The target was a bacterial rhodanese domain-containing protein.

Target sequence: MITETLQKLSPRSAYSYFDQRLKYEIGPMELKQRMDGKQSDFQLIDVRSRDSYKEGHIPGAKSVPYEEFNTLTWEFSEERENIVYCYSLTCQLAISAAKWLAERGYPVKMLVGGYDEWKKCGNPVDK

Starting minibinder sequence: SSENLTPAQKKMEKKYKKMSKAELKKVMRAAQKVVMALKSQQEAAKKDGKSKALAEALQAKIDVLQGFQLIQGEVLQAKVMARLQ

All structures and outcomes described here were computed from models of the binding interface, not measured.

## Mutant 1: Q32Y/L76Q

In the starting design, the first reference, binder Gln32 (helix 2) contacted target Leu72, and binder Leu76 (helix 3) lay against target Thr73 and Trp74. The mutant was a poorer predicted binder. It had no reliable bound arrangement, and the two mutations could not be judged separately.

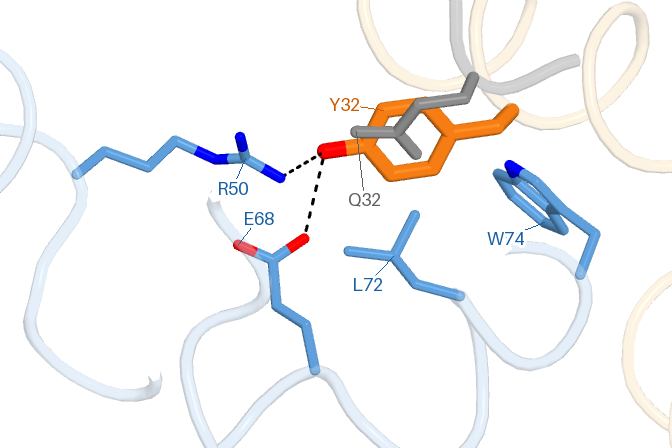
Q32Y near target Arg50, Glu68, Leu72 and Trp74, with the old side chain gray, the new one orange and target residues blue. Dashes in these pictures mark polar contacts in a single prediction; only those that persist from model to model count as bonds in the text.

## Mutant 2: L76Q/R83Y

L76Q was paired with replacement of binder Arg83 (helix 3), which formed a salt bridge with target Glu78. Predicted affinity decreased, and the binder's placement was uncertain. Losing either the nonpolar leucine or the charge pair could have contributed.

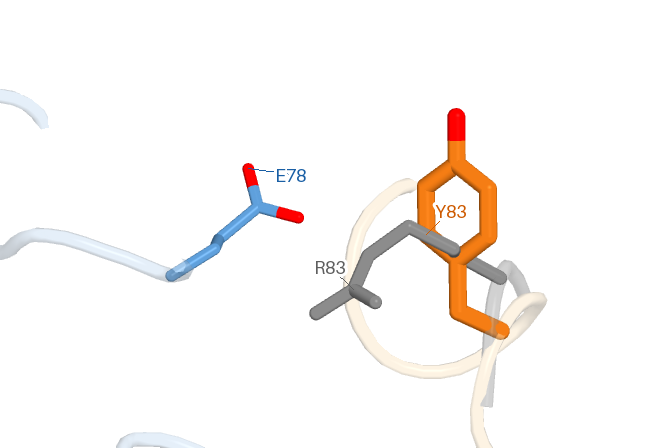
R83Y near target Glu78, with the mutant superposed on the reference pose.

## Mutant 3: L76Q

Binder Leu76, beside target Thr73 and Trp74, was changed alone. This was predicted to be harmful, again without a dependable pose. A polar amide probably suited the patch less well than leucine, which might also have accounted for both preceding losses.

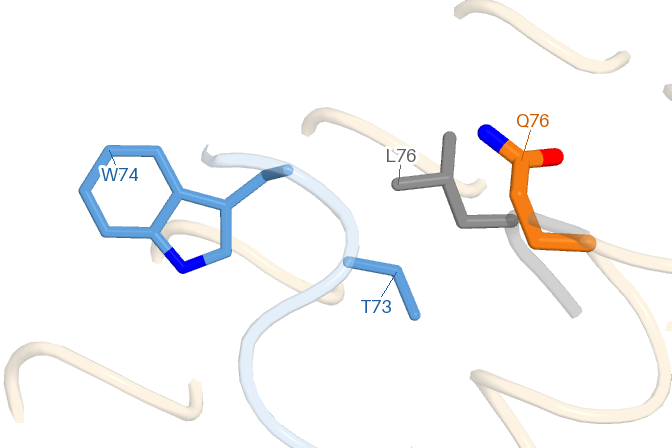
L76Q beside target Thr73 and Trp74.

## Mutant 4: K21S/R83Y

Binder Lys21 (helix 2) and Arg83 each formed a salt bridge with target Glu78. The mutant lacking both ranked lower and could not be placed with confidence. Removing two of the three positive charges around this carboxylate may have been too costly in the starting interface.

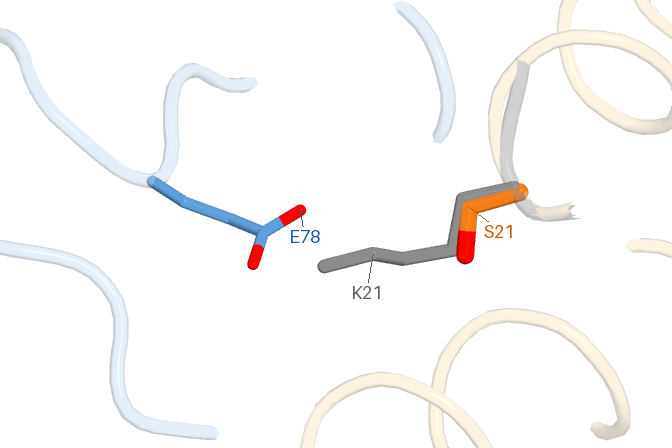
K21S near target Glu78, with the mutant overlaid on the reference pose.

## Mutant 5: K21S/Q32Y

These mutations replaced binder Lys21, paired with target Glu78, and binder Gln32, which touched target Leu72. The result was a large predicted gain, and the mutant became the reference.

Ser21 hydrogen-bonded to target Glu78, while Tyr32 spread across target Thr71, Leu72 and Trp74. Binder Lys25 gained a hydrogen bond to the backbone of target Phe76, and binder Val80 and Arg83 reached target Gly105 and Glu79, respectively. Binder Gln69 and Leu70 lost contact with target Thr71, as did binder Leu76 with target Trp74. The broad aromatic ring plausibly helped the binder settle into a better fit, although neither mutation was tested alone.

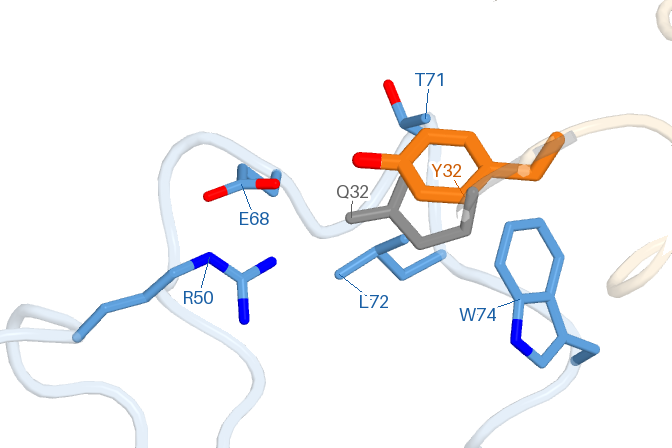
Q32Y among target Arg50, Glu68, Thr71, Leu72 and Trp74.

## Mutant 6: L84A

Near the end of helix 3, binder Leu84 only grazed target Gly105 in the reference. Alanine made a better predicted binder and was carried forward. Ala84 sat against the glycine, suggesting that a methyl group could approach this loop's backbone more closely than a bulky side chain.

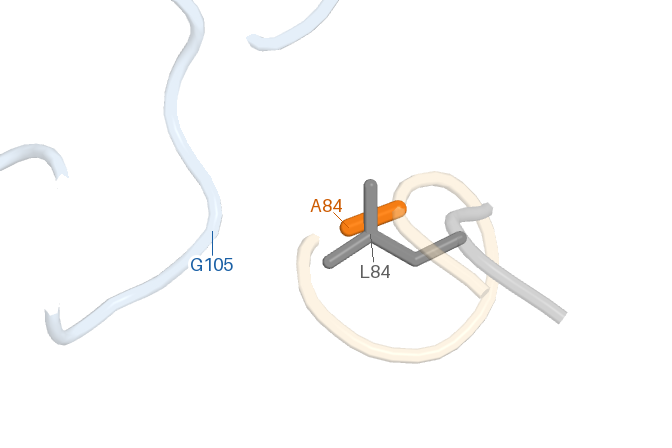
L84A beside target Gly105.

## Mutant 7: R29Y/Y32I

On helix 2, binder Arg29 rested on target Trp74, and binder Tyr32 covered target Thr71, Leu72 and Trp74. Predicted affinity fell sharply, and no convincing complex emerged. Isoleucine may have been too small to span the tyrosine's patch, or the ring at position 29 may have fitted poorly.

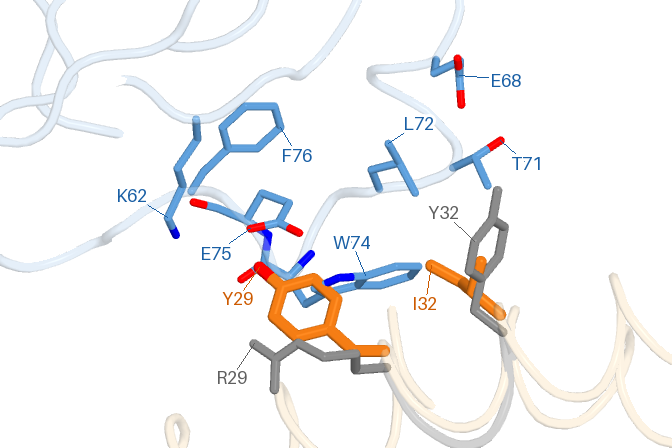
R29Y/Y32I superposed on the reference pose, near target residues including Thr71, Leu72 and Trp74.

## Mutant 8: A31N/R83Y

Binder Ala31 (helix 2) had no persistent target contact. Binder Arg83 lay along target Glu78 and Glu79 and hydrogen-bonded to the Glu78 backbone. Together, the mutations were predicted to be helpful, giving a new reference.

Asn31 also made no lasting contact, while Tyr83 touched both glutamates without the hydrogen bond. Its ring may have covered their aliphatic portions well, but a contribution from Asn31 could not be excluded. R83Y had appeared in two earlier losses, so its effect may have depended on the accompanying mutations.

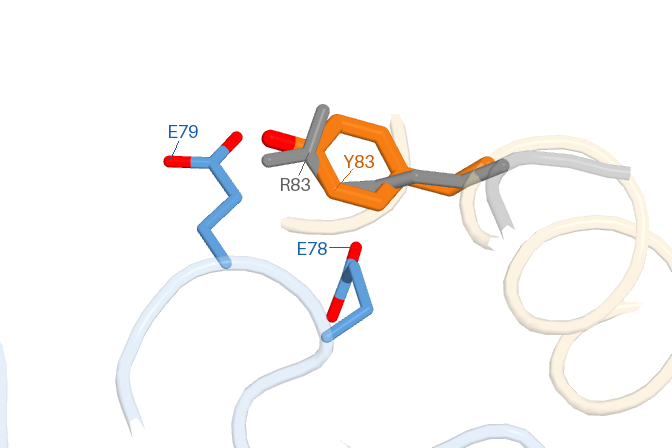
R83Y beside target Glu78 and Glu79.

## Mutant 9: L76V/Y83I

Binder Leu76 contacted target Thr73, and binder Tyr83 contacted target Glu78 and Glu79. The mutant ranked far lower. Val76 lost Thr73 and merely brushed target Tyr106, while Ile83 retained only Glu78. Both β-branched replacements were smaller and probably lacked the necessary reach.

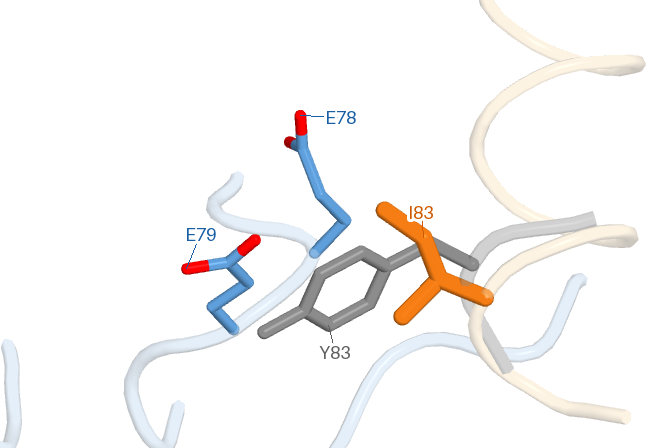
Y83I near target Glu78 and Glu79.

## Mutant 10: K25L

Binder Lys25 (helix 2) lay against target Trp74, hydrogen-bonded to the target's Phe76 backbone and formed a salt bridge with target Glu78. Leucine caused a large predicted loss, leaving the binding mode unresolved. It offered nonpolar surface but could make neither polar interaction, which likely explained the result.

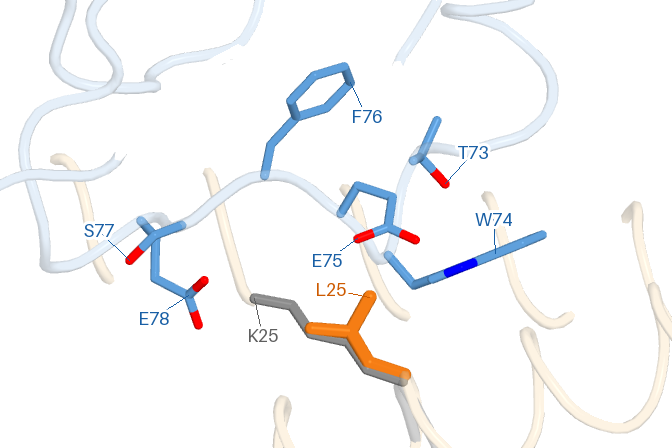
K25L overlaid on the reference pose, beside target residues Thr73 through Glu78.

## Mutant 11: S21T/L76F

Binder Ser21 hydrogen-bonded to target Glu78, and binder Leu76 touched target Thr73. This mutant was a much poorer predicted binder, with no well-defined pose. Threonine preserved a hydroxyl group, so crowding by phenylalanine was a plausible cause, although the added methyl at position 21 could also have interfered.

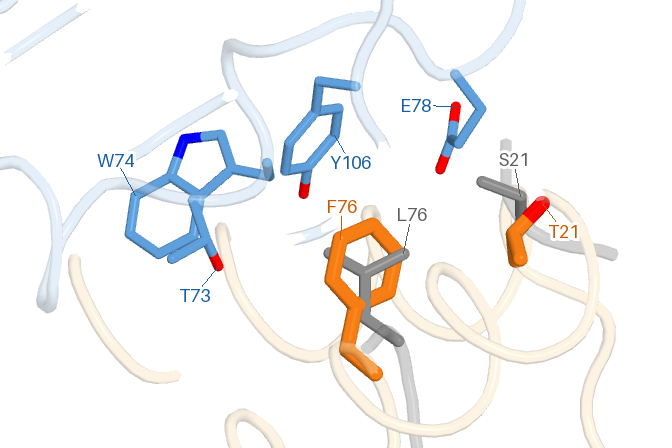
S21T/L76F with target Thr73, Trp74, Glu78 and Tyr106.

## Mutant 12: M28L/M81Q

Binder Met28 (helix 2) contacted target Trp74, and binder Met81 (helix 3) contacted target Arg104. Replacing both lowered predicted affinity. Leu28 still met Trp74, but Gln81 only skimmed target Glu103 and Arg104. Looser packing against the arginine, or a poorer fit of branched leucine on the indole, may have been responsible.

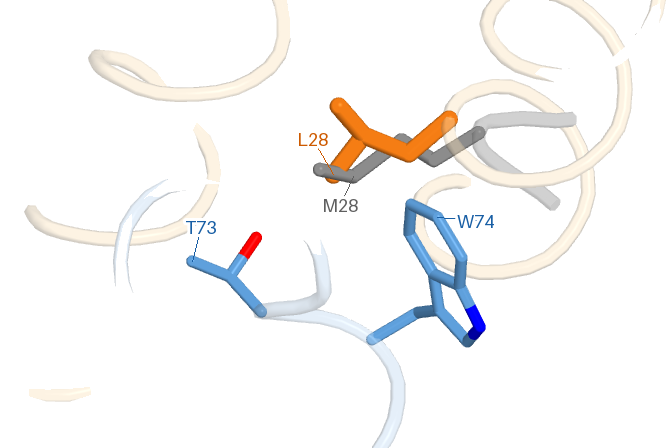
M28L beside target Thr73 and Trp74.

## Mutant 13: R29I/Y32V

Binder Arg29, on target Trp74, and binder Tyr32, across target Thr71, Leu72 and Trp74, were exchanged for β-branched residues. The pair was predicted to be very harmful, and the binder's position was uncertain. As in mutant 7, hydrophobicity alone apparently could not replace the original side chains.

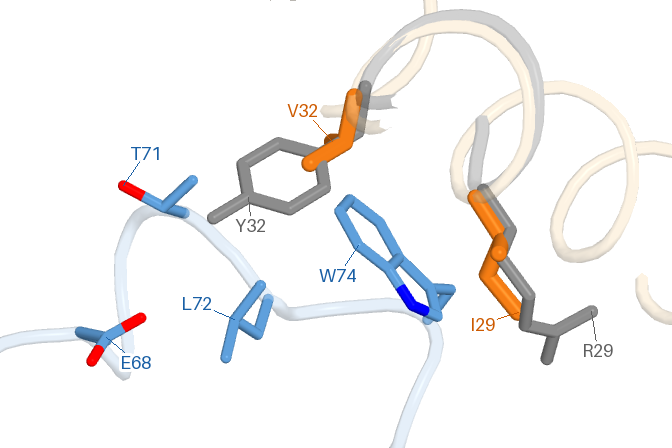
R29I/Y32V superposed on the reference pose, near target Glu68, Thr71, Leu72 and Trp74.

## Mutant 14: Y83M

Binder Tyr83, against target Glu78 and Glu79, was replaced alone. The mutant ranked below the reference. Met83 touched the same two residues, so the contacts did not explain the difference; a flat, rigid ring may have fitted better than a flexible chain.

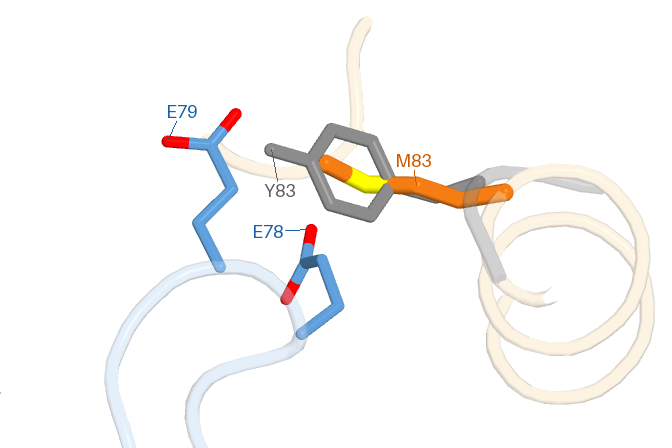
Y83M beside target Glu78 and Glu79.

## Mutant 15: R29L/Y83P

These mutations removed binder Arg29 from target Trp74 and binder Tyr83 from target Glu78 and Glu79. A large predicted loss followed, with no trustworthy pose. Proline could have distorted the end of helix 3, and leucine could not reproduce any cation–π attraction between arginine and the indole.

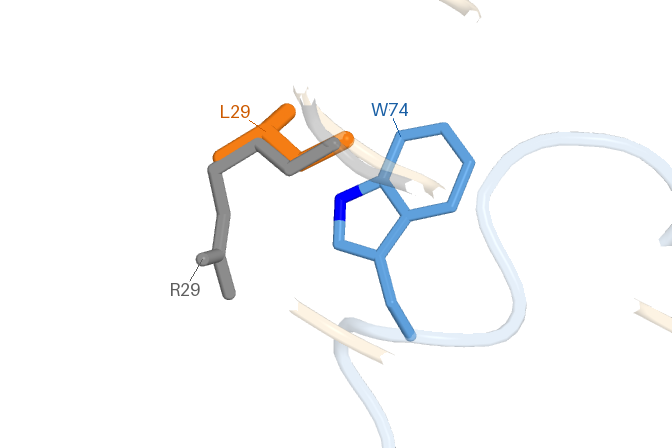
R29L near target Trp74, with the mutant overlaid on the reference pose.

## Mutant 16: K25S/Y32K

Binder Lys25 engaged target Trp74, Phe76 and Glu78, while binder Tyr32 covered target Thr71, Leu72 and Trp74. Predicted affinity decreased greatly, and the complex was poorly defined. Serine was probably too short to maintain the lysine's interactions, and lysine at position 32 put a charge on a largely nonpolar patch.

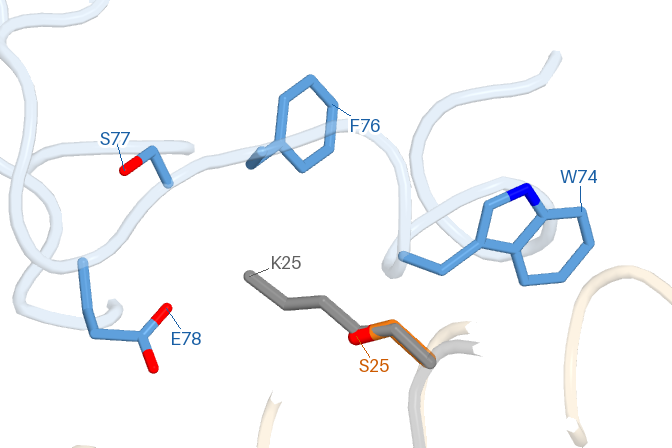
K25S superposed on the reference pose, near target Trp74, Phe76, Ser77 and Glu78.

## Final design

Mutant 8, carrying K21S/A31N/Q32Y/R83Y/L84A, ranked highest overall. It was a far better predicted binder than the starting design, and its interface was modelled with confidence.

Final sequence: SSENLTPAQKKMEKKYKKMSSAELKKVMRANYKVVMALKSQQEAAKKDGKSKALAEALQAKIDVLQGFQLIQGEVLQAKVMAYAQ

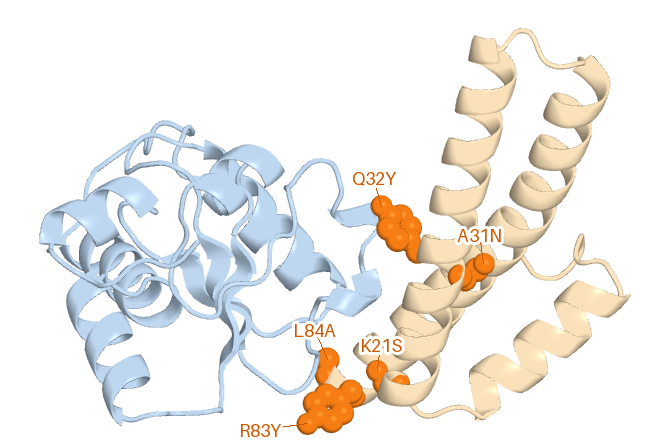
The final complex, with the target pale blue, the binder pale orange and side chains that differ from the start as orange spheres.

## What the predictions favored

The predictions favored a binder that enclosed target Trp74 and Glu78. On binder helix 2, Lys25 linked both residues and the target's Phe76 backbone, pointing to a need for a long, positive side chain. Binder Met28, Arg29 and aromatic Tyr32 completed the cover of Trp74, and Ser21 offered Glu78 a hydroxyl group, although these four positions were only changed alongside others.

On binder helix 3, the preferred residues were leucine at 76 against target Thr73, tyrosine at 83 over target Glu78 and Glu79, and a small alanine at 84 against target Gly105. Binder Gln77 and Met81 held target Arg104, with Gln77 hydrogen-bonding to its backbone, and binder Val80 met target Glu78, Gly105 and Tyr106. Positions 77 and 80 were never varied.

Single mutations argued against leucine at binder position 25, glutamine at 76, methionine at 83 and leucine's bulk at 84. With less certainty, paired mutations argued against losing Arg29 or the ring at 32, resizing Leu76, or placing isoleucine or proline at 83.